User: The target is a cytochrome c from Planctomycetota, possibly a single domain of it: MKFRMHLLSYAALSVVLSLVSGATAAEPKPVEEDMHEFMEYVFQPTYKRLKPAMASQPKDNGVWKEIKSTSLIMAEGGNLLLIRAPEKDVSAWNEYSVAVRDLGGDLYRAAQKKDYAAATTHYKAMLTKCNSCHDKFAHGEHQLSP

The starting minibinder is: QGMSQLSVMNMMIYGGKLEYFIEFSEEAVKEAKEAKTKEDKERILRLYTKTYKRVYKKVPEEDKKKMLEEYEKTKKELEKLIKES

Where do they meet?

Reply: The binder's first helix lies against the target's Met35, Met39, Pro86, Trp93, Phe137 and Ala138. Around that greasy patch, the target presents Glu33, Asp34, Glu37, Glu87, Lys88, Glu141 and several histidines, some within reach of the binder's second and third helices. All structures and binding outcomes here come from computation, not measurement.

User: The starting design is the current lead, and the first trial is V8W/K50T. The binder's first-helix Val8 nestles against the target's Pro86, Trp93 and Phe137, while third-helix Lys50 salt-bridges Asp34 and touches Glu37. How does this alter recognition?

Reply: Predicted recognition worsens, and no dependable pose emerges. Tryptophan may overfill valine's space, though the lost salt bridge could also matter.

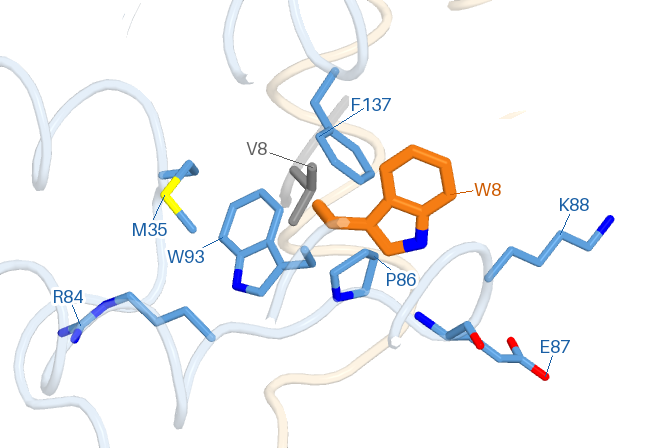
V8W near the target's Pro86, Trp93 and Phe137, with the old side chain gray, the new one orange and target residues blue. Throughout, dashed lines are the polar contacts of just the one model drawn; the text goes by what most predictions agree on, which may be fewer bonds.

User: Next is Q5L/S7E, in the first helix. Gln5 hydrogen-bonds to the target's backbone at Glu87 and Lys88, and Ser7 does so at Glu33 and Met35. Would this help or hurt?

Reply: It is predicted to hurt badly, leaving the binder's placement uncertain. Leucine's side chain cannot hydrogen-bond, and glutamate may be repelled by the target's Glu33 and Asp34.

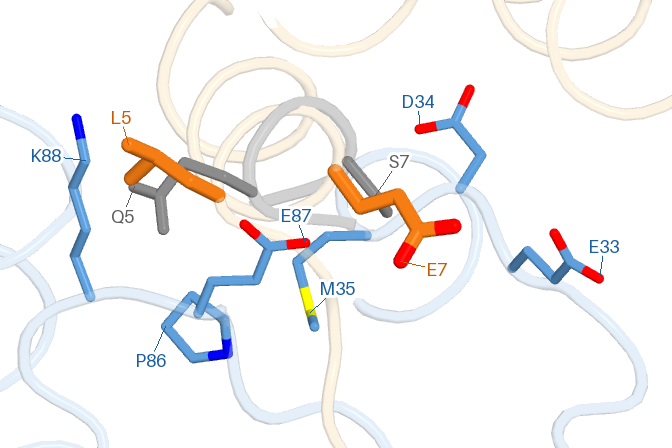
Q5L/S7E laid onto the earlier pose, near the target's Glu33, Met35, Glu87 and Lys88.

User: Q5N/R43I changes that same Gln5, plus third-helix Arg43, which salt-bridges the target's Glu33. Does binding go down?

Reply: Yes, predicted binding falls, without a reliable pose. Asparagine may be too short to reach the target's backbone, and isoleucine cannot pair with an acid.

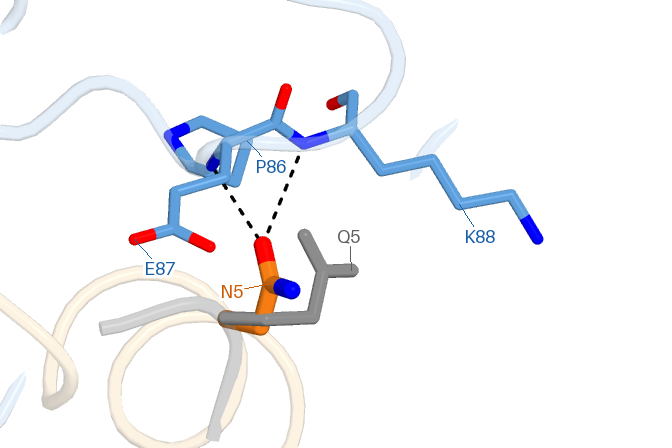
Q5N beside the target's Pro86, Glu87 and Lys88.

User: Take M11S/E27I. First-helix Met11 rests against the target's Met35, Met39 and Ala138, and second-helix Glu27 salt-bridges Lys88. Does this strengthen the hold?

Reply: No, modelled binding weakens and the docking is unclear. Serine probably leaves a hydrophobic hollow unfilled, but a charge pair goes too.

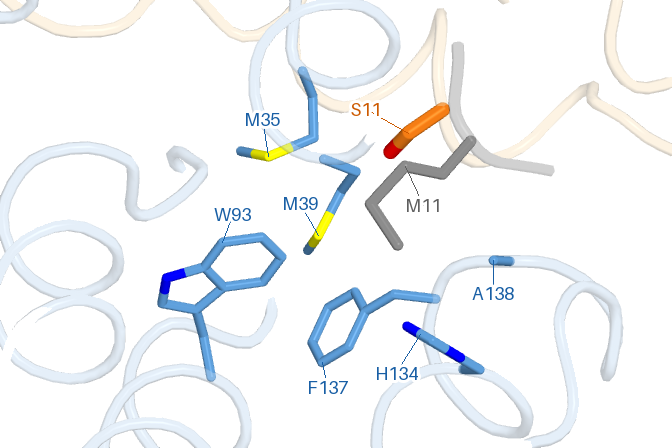
M11S among the target's Met35, Met39 and Ala138.

User: In E23R/R54G, second-helix Glu23 only grazes the target's His139, and third-helix Arg54 leans on His36. Should this bind worse than the current lead?

Reply: No, it is expected to bind about the same, so the current lead stays. Arg23 still just brushes His139, and Gly54 makes no lasting contact. The binder's Tyr20 gains a hydrogen bond to the target's Glu141, while its Tyr14 loses touch with His142. Both swapped positions seem peripheral.

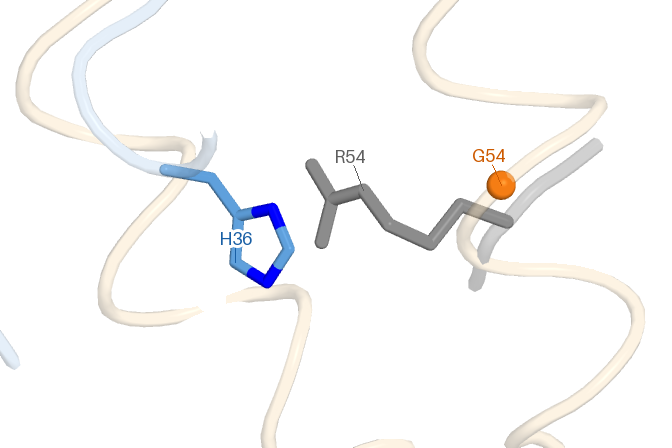
R54G beside the target's His36.

User: V8F/Y14A changes Val8, by the target's Pro86 and Trp93, and first-helix Tyr14, which lies against His36 and His142. What happens to recognition?

Reply: It worsens in the prediction, with no settled pose. Phenylalanine may crowd the site, as tryptophan might, while alanine gives up the ring that meets the histidines.

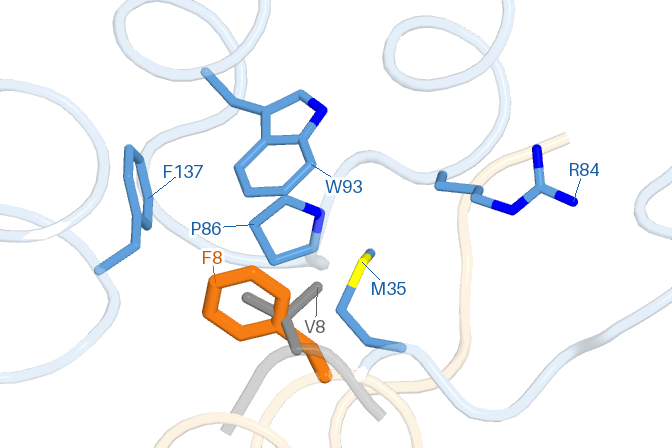
V8F near the target's Pro86, Trp93 and Phe137.

User: Consider N10F/Y20F. First-helix Asn10 hydrogen-bonds to the target's Asp34, and second-helix Tyr20 sits against His139. Help or hurt?

Reply: The prediction is that it hurts greatly, and no pose is trustworthy. Both swaps remove polar groups, and a bulky, greasy ring at position 10 probably suits Asp34 poorly.

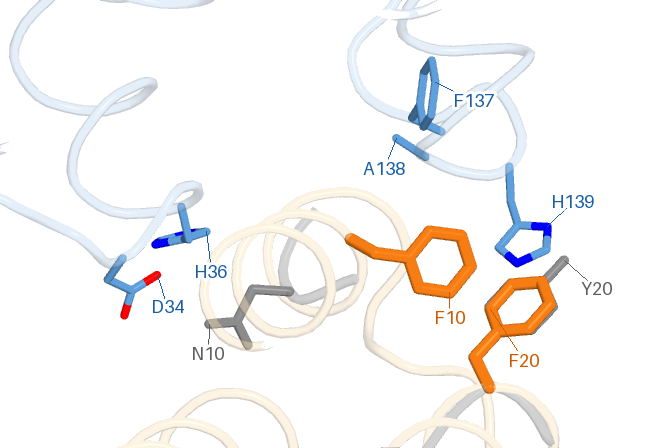
N10F/Y20F laid onto the earlier pose, near the target's Asp34 and His139.

User: Q5E/V8L alters Gln5, which bonds to the target's backbone, and Val8, which meets Trp93. Does binding drop?

Reply: Yes, computed binding drops, and the arrangement is uncertain. Glutamate lacks glutamine's hydrogen-bond donor and brings a negative charge near the target's Glu87. Leucine may also fit less neatly than valine.

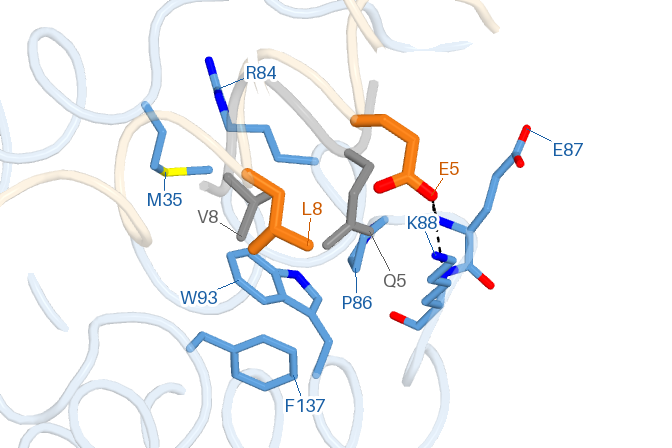
Q5E/V8L near the target's Pro86, Glu87, Lys88 and Trp93.

User: Y20F/E23R combines swaps at Tyr20, against the target's His139, and Glu23, which skims it. Is the hold stronger?

Reply: No, it is predicted to be weaker, without a clear pose. Since E23R is tolerated alongside R54G, suspicion falls on losing Tyr20's hydroxyl, which can reach the target's Glu141. That remains an inference.

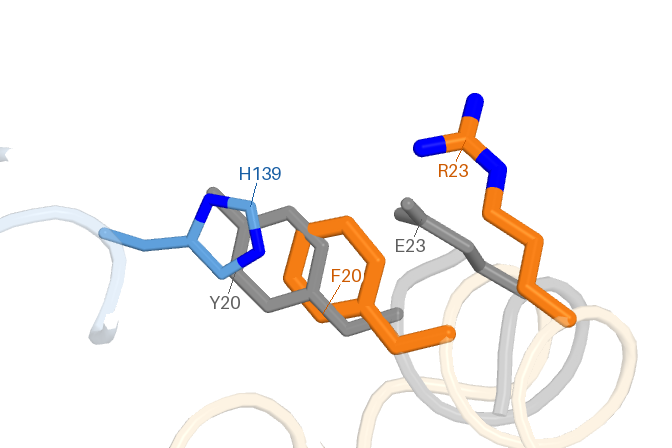
Y20F/E23R beside the target's His139.

User: V8L/M11D changes both Val8 and Met11, which cover the target's hydrophobic patch. Should it bind worse than the current lead?

Reply: Yes, it is expected to bind worse, and its position is unresolved. Burying aspartate beside the target's Met35 and Met39 is probably costly, and leucine may contribute.

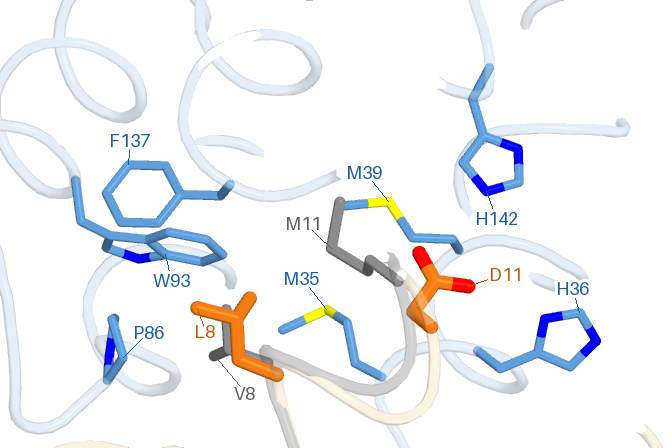
V8L/M11D near the target's Met35, Met39, Pro86 and Trp93.

User: With N10D/E27Q, Asn10 starts out hydrogen-bonded to the target's Asp34, and Glu27 paired with Lys88. How does recognition respond?

Reply: Predicted recognition is essentially unchanged, so neither swap is kept. Asp10 sits near the like-charged Asp34, Gln27 has no steady partner, and the binder's Lys30 no longer lies close to the target's Lys88. Those shifts don't fully explain the tie, but neither original bond appears essential.

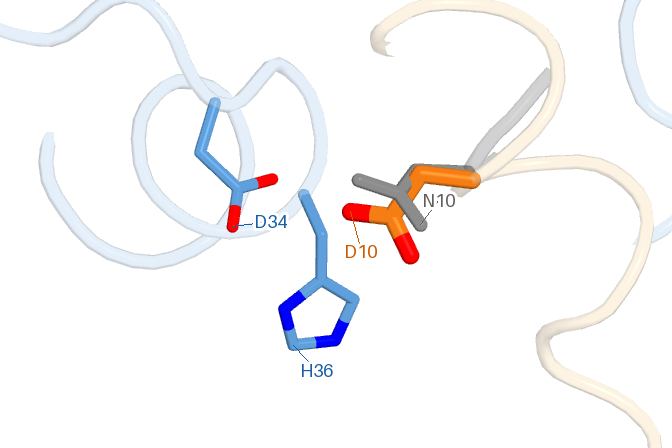
N10D beside the target's Asp34 and His36.

User: V8L/Y20E replaces Val8, against the target's Pro86 and Trp93, and Tyr20, against His139. Would that help or hurt?

Reply: It hurts in the prediction, with no convincing pose. Glutamate loses the ring and may repel the target's Glu141. Every larger residue tried at position 8 accompanies a decline, suggesting tight space, though always with a second swap.

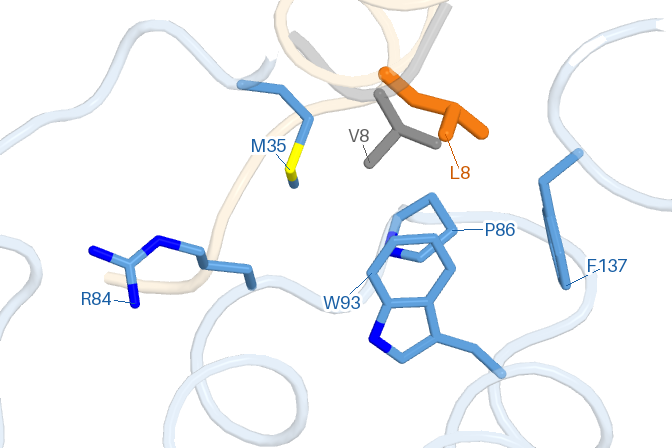
V8L near the target's Pro86, Trp93 and Phe137.

User: Q5R/M11I changes Gln5, at the target's Glu87 and Lys88, and Met11, at Met35 and Met39. Does binding decrease?

Reply: Yes, modelled binding decreases, and the docking is doubtful. Arginine may be too long for glutamine's backbone bonds. Isoleucine is hydrophobic, but its branched shape may lack methionine's flexible reach.

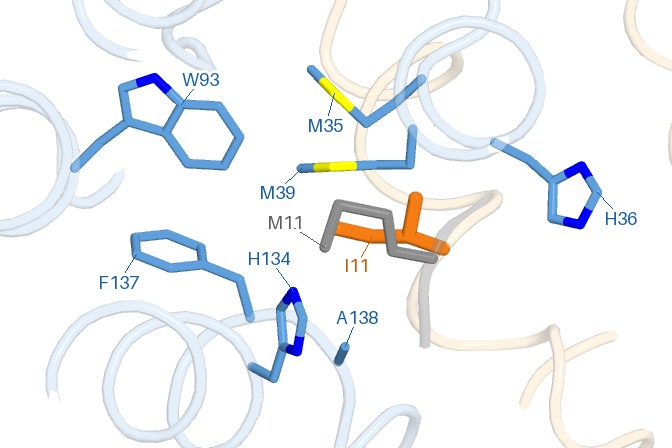
M11I among the target's Met35, Met39, Trp93 and Ala138.

User: In M12D/E31Y, first-helix Met12 lies against the target's Ala138 and His139, and second-helix Glu31 sits near the like-charged Glu87. Does this strengthen the hold?

Reply: Yes, predicted binding strengthens, and this becomes the current lead. Tyr31 rests against Glu87, while Asp12 only lightly touches Ala138 and His139. The target's Glu87 also gains a backbone hydrogen bond with the binder's Gln1 and contact with its Gln5, and no longer has the binder's Glu34 close by. Relief of charge repulsion is a plausible reason, but the swaps aren't separated.

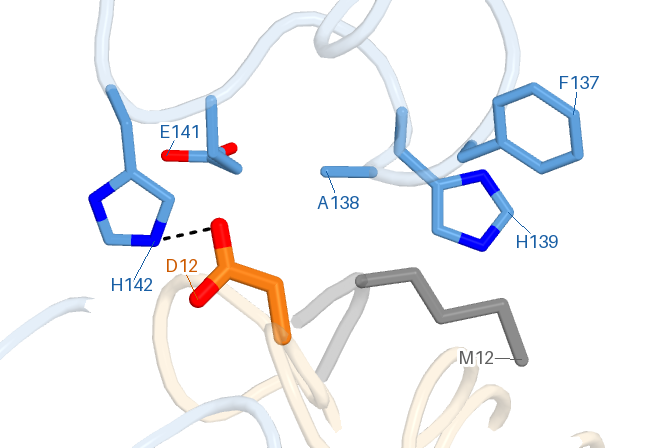
M12D near the target's Ala138, His139 and Glu141.

User: On that design comes S4L/R43Y. First-helix Ser4 brushes the target's Arg84, Ala85 and Pro86, and Arg43 pairs with Glu33. Should it bind worse than the current lead?

Reply: Yes, the prediction is worse, with no firm placement. Leucine may crowd the target's loop, and tyrosine gives up the salt bridge.

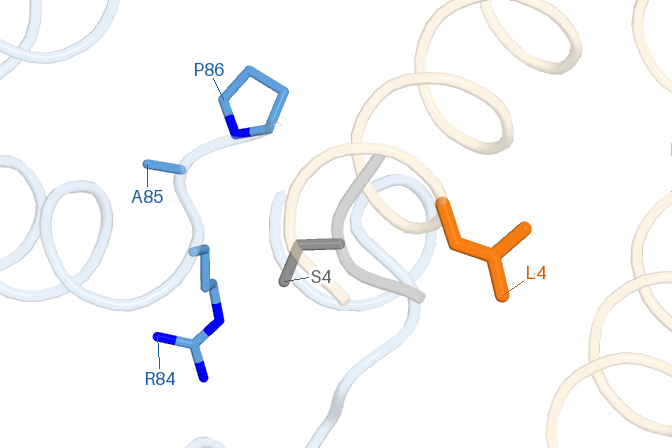
S4L laid onto the earlier pose, beside the target's Arg84, Ala85 and Pro86.

User: Now S7Y/E34R. Ser7 hydrogen-bonds to the target's backbone at Glu33 and Met35, while the binder's second-helix Glu34 has no steady contact. How does recognition change?

Reply: Predicted recognition improves greatly, making this the current lead. Tyr7 lies along the target's Glu33 and Asp34, with a backbone-to-backbone hydrogen bond to Met35, and Arg34 salt-bridges Glu87. The binder's Ser4 gains a hydrogen bond to Ala85's backbone, Met11 gains a backbone one with His142, and Asn10 settles against Asp34. Contact is lost between the binder's Met3, Gln5 and Val8 and the target's Glu33, Glu87 and Phe137, respectively. The broad ring and the complementary charge may both contribute.

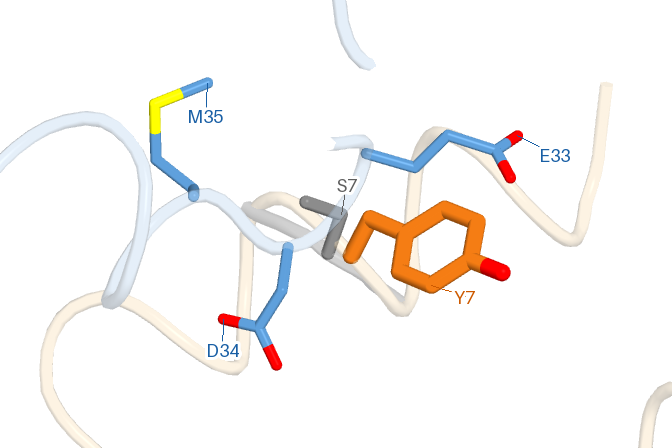
S7Y beside the target's Glu33, Asp34 and Met35.

User: Y7F/E27I changes that Tyr7, along the target's Glu33 and Asp34, and Glu27, paired with Lys88. Help or hurt?

Reply: It is predicted to hurt severely, leaving no credible pose. Tyrosine's hydroxyl may suit this acidic edge, although Tyr7's modelled hydrogen bond uses its backbone. Isoleucine could instead be responsible: E27I appears in another weakened variant, whereas polar glutamine there is tolerated.

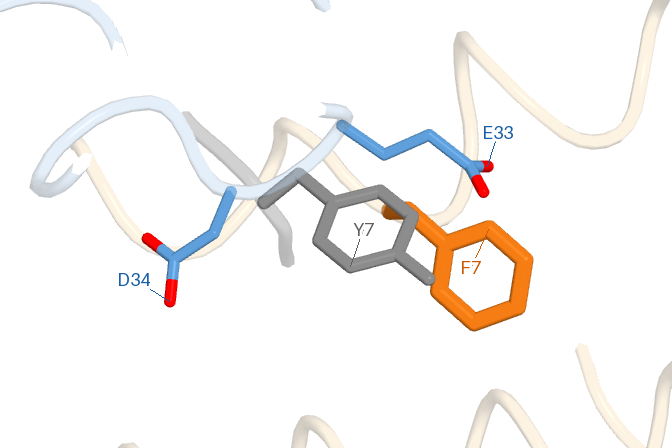
Y7F beside the target's Glu33 and Asp34.

User: Which design is best overall?

Reply: The one carrying S7Y/M12D/E31Y/E34R, with a confidently modelled interface and far better predicted binding than the start: QGMSQLYVMNMDIYGGKLEYFIEFSEEAVKYAKRAKTKEDKERILRLYTKTYKRVYKKVPEEDKKKMLEEYEKTKKELEKLIKES

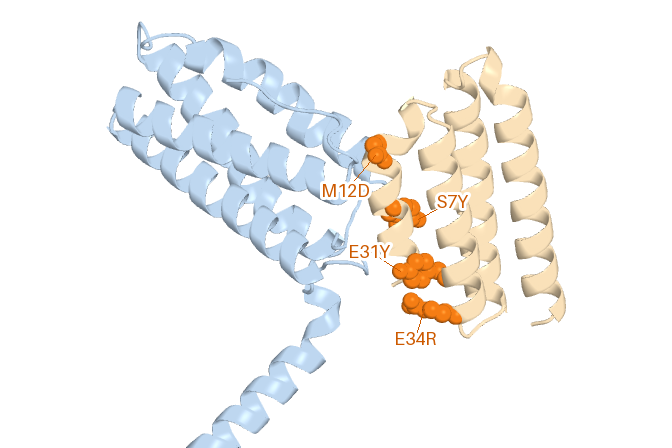
The final complex, with the target pale blue, the binder pale orange and side chains that differ from the start as orange spheres.

User: So what does this target want from a binder?

Reply: The predictions favor a first helix with compact Val8 against the target's Pro86 and Trp93, and flexible, hydrophobic Met11 among Met35, Met39, Trp93, Phe137 and Ala138. Around these, they favor small Ser4 and neutral Gln5 bonding to the target's backbone, and Tyr7 covering Glu33 and Asp34.

At the rim, they favor the binder's Tyr31 and Arg34 facing the target's Glu87, the former hydrogen-bonding and the latter forming a salt bridge. The target's His139 and Glu141 suit polar partners: in the final model, the binder's Asp12 hydrogen-bonds to the first and Tyr20 to the second. Binder positions 23 and 54 look forgiving, and 10 and 27 accept similar polar residues.

The predictions argue against bulk at binder positions 4 and 8, replacing Gln5 or Met11, acids at 7 or facing the target's Glu87, and purely greasy side chains at 10, 20 and 27. Because every trial pairs two swaps, each single-position preference is an inference.